Fitting an antibody to an RNA polymerase alpha C-terminal domain

This site posed a problem of mixed chemistry: hydrophobic side chains lay among acidic ones on short helices, beside loops offering positive charges and polar backbone. A binder had to cover the greasy parts without stranding the polar ones. The target was an RNA polymerase alpha subunit C-terminal domain-containing protein from Actinomadura litoris, and the binder was an antibody Fv. All structures and binding effects here were computed, not measured.

Target: MATTRTLQPGDPIALLNLSPRAYNALMREGIRTIGDLAACDAFDLLDIRNFGTKSLDDVHTALIQHGLALKNGAGPA

Starting design: VH: EVQLVESGGGLVQPGGSLRLSCAASGFTYDDYVDTWVRQAPGKGLEWVSYINRDGNKIYYADSVKGRFTISRDNSKNTLYLQMNSLRAEDTAVYYCARNFIYPGARLEVVWGQGTLVTVSS VL: DIQMTQSPSSLSASVGDRVTITCQASQDIDKLLNWYQQKPGKAPKLLIYDASRLQTGVPSRFSGSGSGTDFTFTISSLQPEDIATYYCQQMAEHPYTFGQGTKVEIK

Numbering runs sequentially along each chain. Antibody residues are marked VH or VL, and unmarked residues belong to the target. The starting design was the first lead.

1. VH Y50H/VL M91L replaced two residues that only grazed F43. Predicted affinity was lower. VH H50 formed a hydrogen bond to D47, VL L91 made no lasting contact, and the antibody shifted away from contacts with N72 and G73. The new bond apparently did not compensate for the other changes.

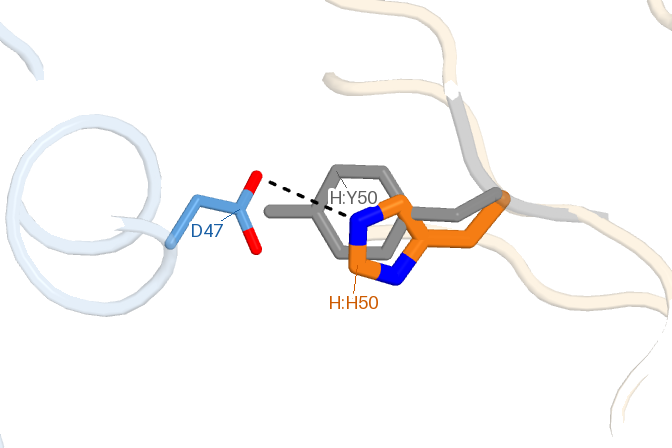
VH Y50H near D47, with the old binder laid onto the new pose; the old side chain is gray, the new one orange and target residues blue. Throughout, dashed lines are the polar contacts of just the one model drawn; a bond that most other predictions lack is treated as absent in the text.

2. VH D31E/G104R altered two contact residues. In CDR-H1, VH D31 lay against A42 and N72 and bonded to both backbones, despite the nearby like charge of D41; in CDR-H3, the VH G104 backbone bonded to H60. The mutant was expected to be a weaker binder. VH R104 traded that bond for a salt bridge with D57, while VH E31 lost N72 and stayed near D41. The longer acid may have fitted less well.

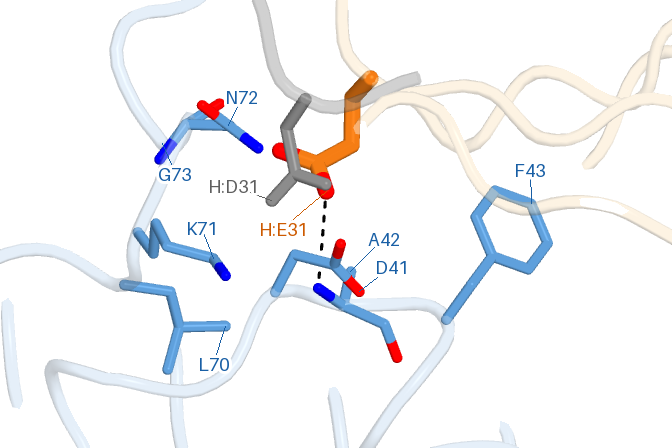
VH D31E with D41, A42 and N72.

3. VH D31N/VL R53K neutralized the same aspartate and replaced a CDR-L2 arginine that had no steady target contact. The pair was predicted to impair binding. VH N31 kept only a contact with N72, VL K53 remained unengaged, and CDR-H3 lost contacts with A42, D57 and I64. Any relief from repulsion by D41 seemed to be outweighed.

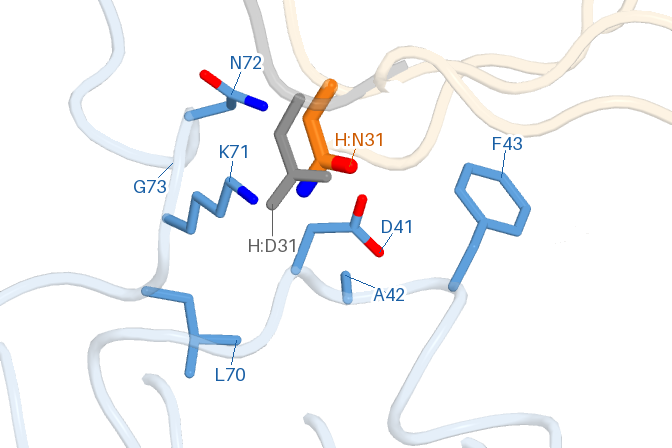
VH D31N with D41, A42 and N72.

4. VH D54N/R106Q removed two charges. VH D54, in CDR-H2, formed a salt bridge with K71 while sitting near D41, whereas VH R106 had no stable partner. This mutant was inferior by the score. VH N54 merely brushed D41 and K71, and the pose moved. Losing the salt bridge plausibly cost more than easing the repulsion gained.

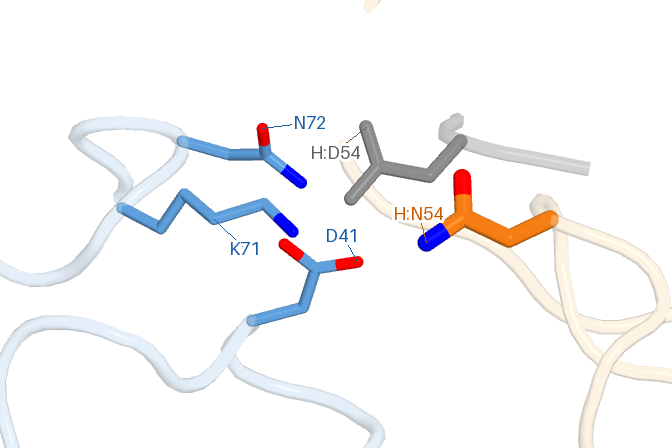
VH D54N with D41, K71 and N72.

5. VH Y50V/Y102D replaced tyrosines that lightly touched F43 and H60, respectively. Predicted affinity was much lower, and no reliable binding arrangement emerged. Such faint contacts did not explain the loss, though the rings may have supported the antibody's own loops.

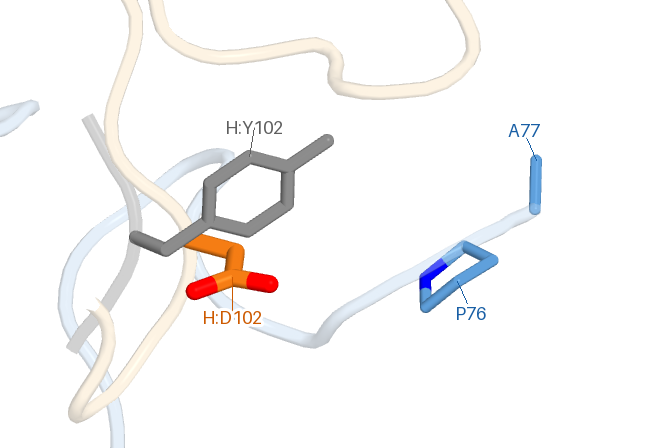
VH Y102D with P76 and A77.

6. VH F100N/VL D30Y changed residues in CDR-H3 and CDR-L1, neither with a steady target contact. The mutant was expected to be a stronger binder and became the current lead. VL Y30 hydrogen-bonded to R21 and rested against R21 and N50, while VH N100 just brushed F43. The pose shifted, bringing VH Y50 to D47 and VH L107 to F43 as CDR-H1 lost contacts with N72 and G73. Tyrosine likely suited this polar edge by offering both a broad ring and a hydroxyl, although its effect was not isolated.

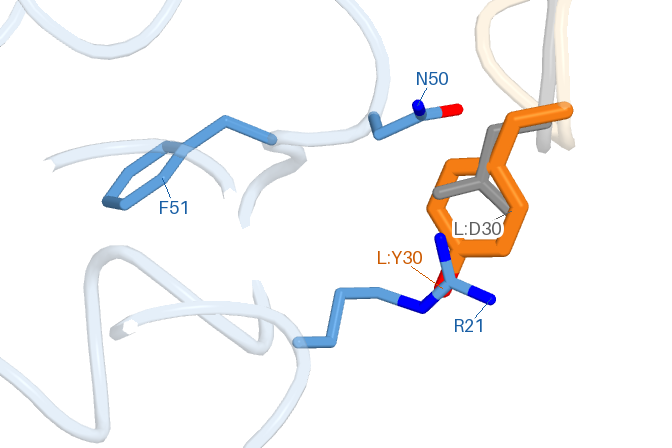
VL D30Y with R21, N50 and F51, the old binder laid onto the new pose.

7. VH Y32R/I101V replaced a tyrosine at the fringe of F43 and an isoleucine nestled against F43, L46 and L56. The combination was predicted to be severely damaging, leaving the pose uncertain. A charge beside the hydrophobic patch may have been unwelcome, but the two replacements could not be separated.

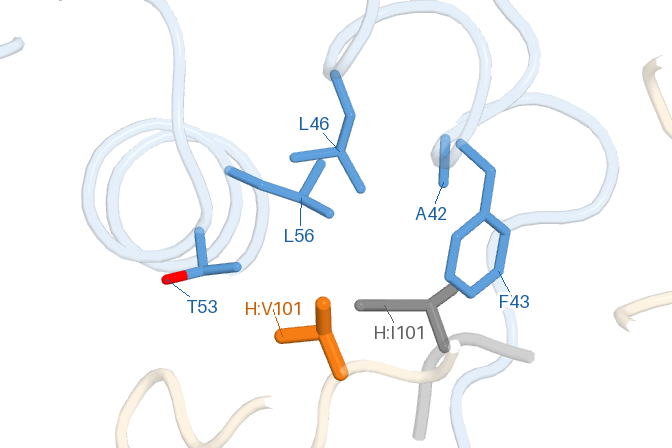
VH I101V with F43, L46 and L56.

8. VH K57H/VL Y49T changed a lysine salt-bridged to D44 and a framework tyrosine lying against T53. The mutant was far inferior by the score, with no dependable placement on the target. Histidine, shorter and mostly neutral, probably could not sustain the bridge, and threonine offered less surface than tyrosine.

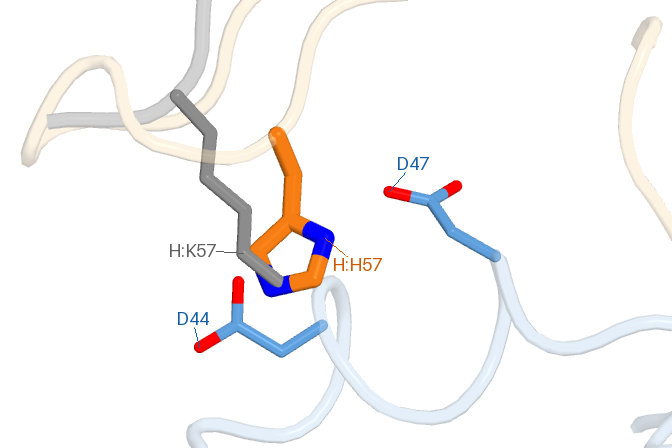
VH K57H with D44 and D47.

9. VL H94T/Y96D altered the CDR-L3 residues facing D47: the histidine grazed it and the tyrosine hydrogen-bonded to it. Predicted affinity fell sharply, and the complex could not be modelled convincingly. Putting an acid in place of a donor to another acid was the likely problem.

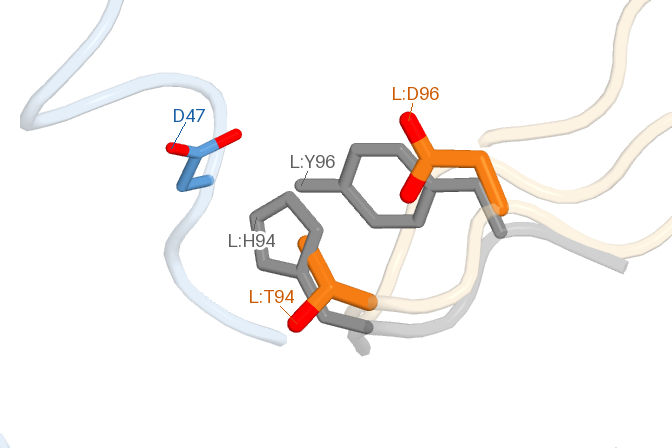
VL H94T/Y96D near D47, with the mutant laid onto the earlier design's pose.

10. VH K57R/I101A kept the positive charge facing D44 and trimmed the isoleucine touching F43, L46 and L56. This was expected to be a much weaker binder. VH R57 bridged both D44 and D47, VH A101 retained only F43, and CDR-L1 rearranged its contacts with R49 and N50. The extra salt bridge evidently did not offset whatever the combination cost.

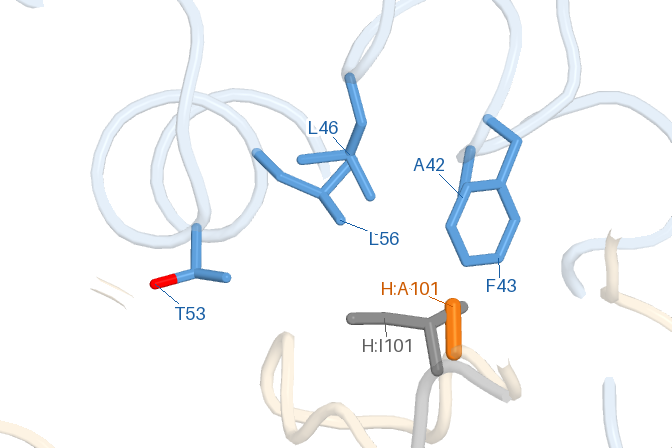
VH I101A with F43, L46 and L56.

11. VH K57Y/VL Y30Q replaced the lysine paired with D44 and the tyrosine against R21 and N50. The pair was predicted to impair binding greatly, and no trustworthy pose was found. Losing the charge, the ring or both could have unsettled the interface.

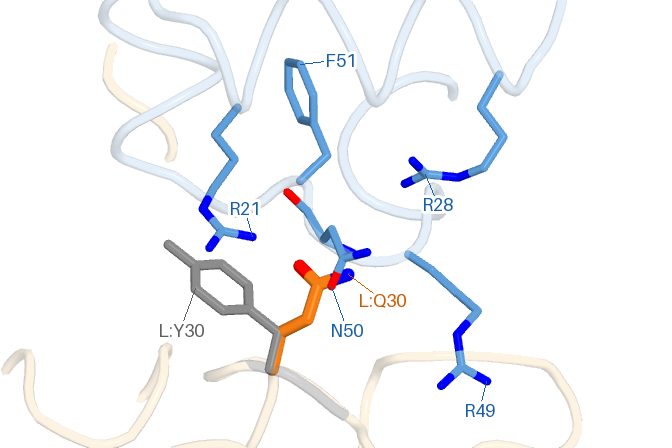
VL Y30Q with R21, R49 and N50, the mutant laid onto the earlier design's pose.

12. VH D31N/A105G changed the aspartate, now resting against A42, and an alanine touching T53, L56 and D57. Predicted affinity was far lower, with the binding mode unresolved. Glycine removed a methyl group from the target helix and may have loosened CDR-H3, while VH D31N had already appeared in a losing mutant.

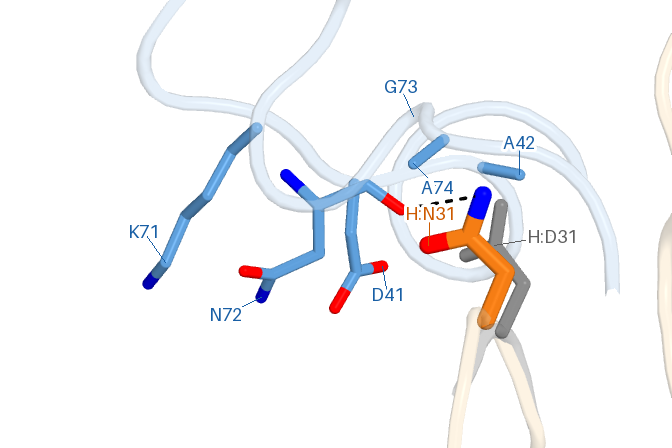
VH D31N with D41, A42 and N72.

13. VH N100D/VL Y30R put charges in place of the asparagine skimming F43 and the tyrosine bonded to R21. These replacements were predicted to be very damaging, and the antibody found no convincing position. The arginine may have been repelled by R21, and the aspartate poorly suited to a hydrophobic neighbor.

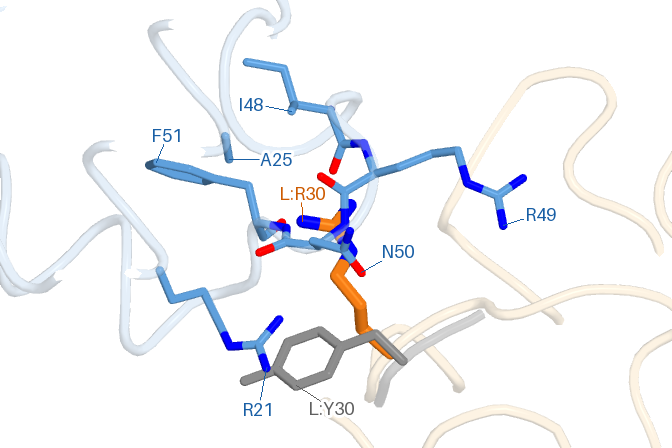
VL Y30R with R21, R49 and N50, the mutant laid onto the earlier design's pose.

14. VH I101A/VL L32Q shortened the isoleucine against F43, L46 and L56 and replaced a CDR-L1 leucine touching R49. The mutant was superior by the score and became the current lead. VL Q32 kept the R49 contact and hydrogen-bonded to the backbone of L46, I48, N50 and F51. VH A101 held only F43, while VH L107 moved onto L46 and T53. Glutamine's amide, both donor and acceptor, probably satisfied backbone groups that leucine could not. Since VH I101A also appeared in mutant 10, its value seemed to depend on the accompanying replacement.

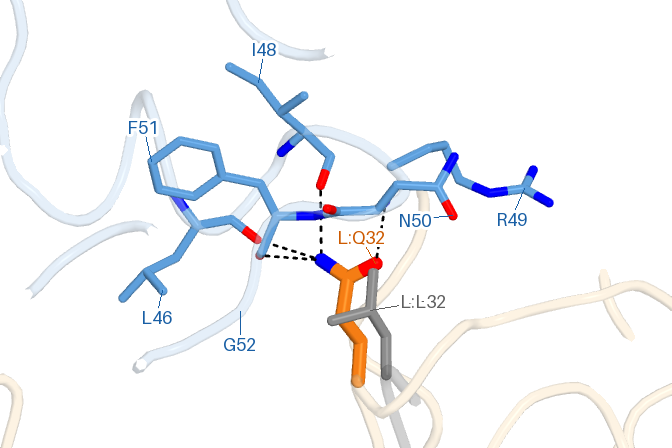
VL L32Q with L46, I48, R49, N50 and F51.

15. VH Y32R/VL D28E replaced the tyrosine bordering F43 and an aspartate whose backbone bonded to R49. It was expected to be a far weaker binder, and its pose was unreliable. VH Y32R was shared with mutant 7, making it the likelier cause, though it was never tested alone.

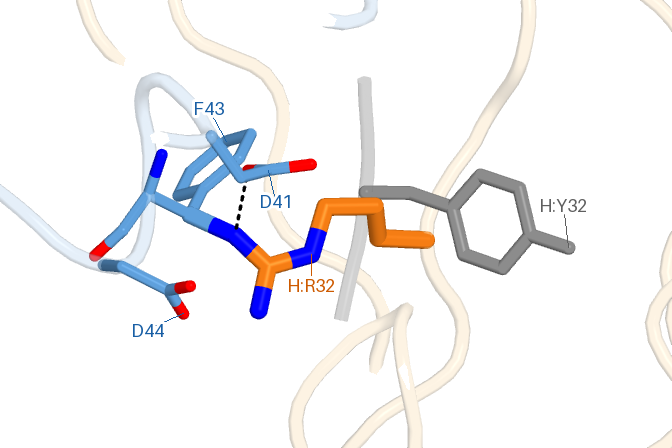
VH Y32R with D41, F43 and D44.

Mutant 14 was the best design, carrying VH F100N/I101A and VL D30Y/L32Q. Its predicted affinity was far higher than that of the start, with moderate confidence in the modelled interface.

Final design: VH: EVQLVESGGGLVQPGGSLRLSCAASGFTYDDYVDTWVRQAPGKGLEWVSYINRDGNKIYYADSVKGRFTISRDNSKNTLYLQMNSLRAEDTAVYYCARNNAYPGARLEVVWGQGTLVTVSS VL: DIQMTQSPSSLSASVGDRVTITCQASQDIYKQLNWYQQKPGKAPKLLIYDASRLQTGVPSRFSGSGSGTDFTFTISSLQPEDIATYYCQQMAEHPYTFGQGTKVEIK

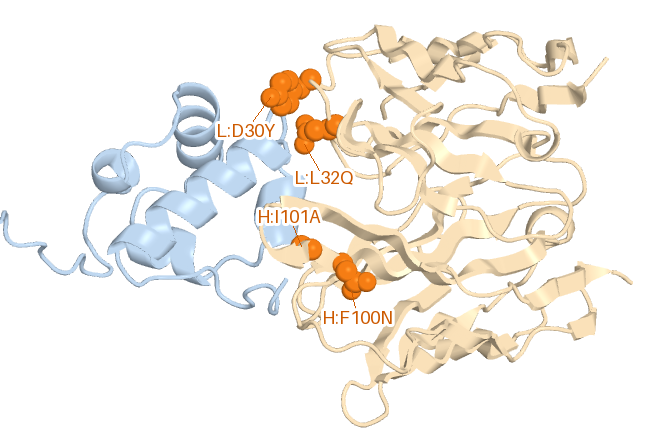
The final complex, with the target pale blue, the binder pale orange and side chains that differ from the start as orange spheres.

The predictions favored covering F43, L46 and L56 with small or aliphatic side chains, here VH V33, A101, A105 and L107. Along the polar edge, they favored a tyrosine at VL 30 for R21 and N50, and a glutamine at VL 32 for the backbone from L46 to F51. The acidic patch was served by VH K57 at D44 and by hydrogen-bond donors around D47: VH Y50, VL H94 and VL Y96. Short acids at VH 31 and 54 were preferred for A42 and K71, despite nearby D41.

Because replacements came in pairs, the warnings are tentative. The predictions argued against an acid facing D47, arginine facing R21 or at VH 32, and glycine at VH 105, as well as against replacing VH K57, even with an arginine that added a salt bridge.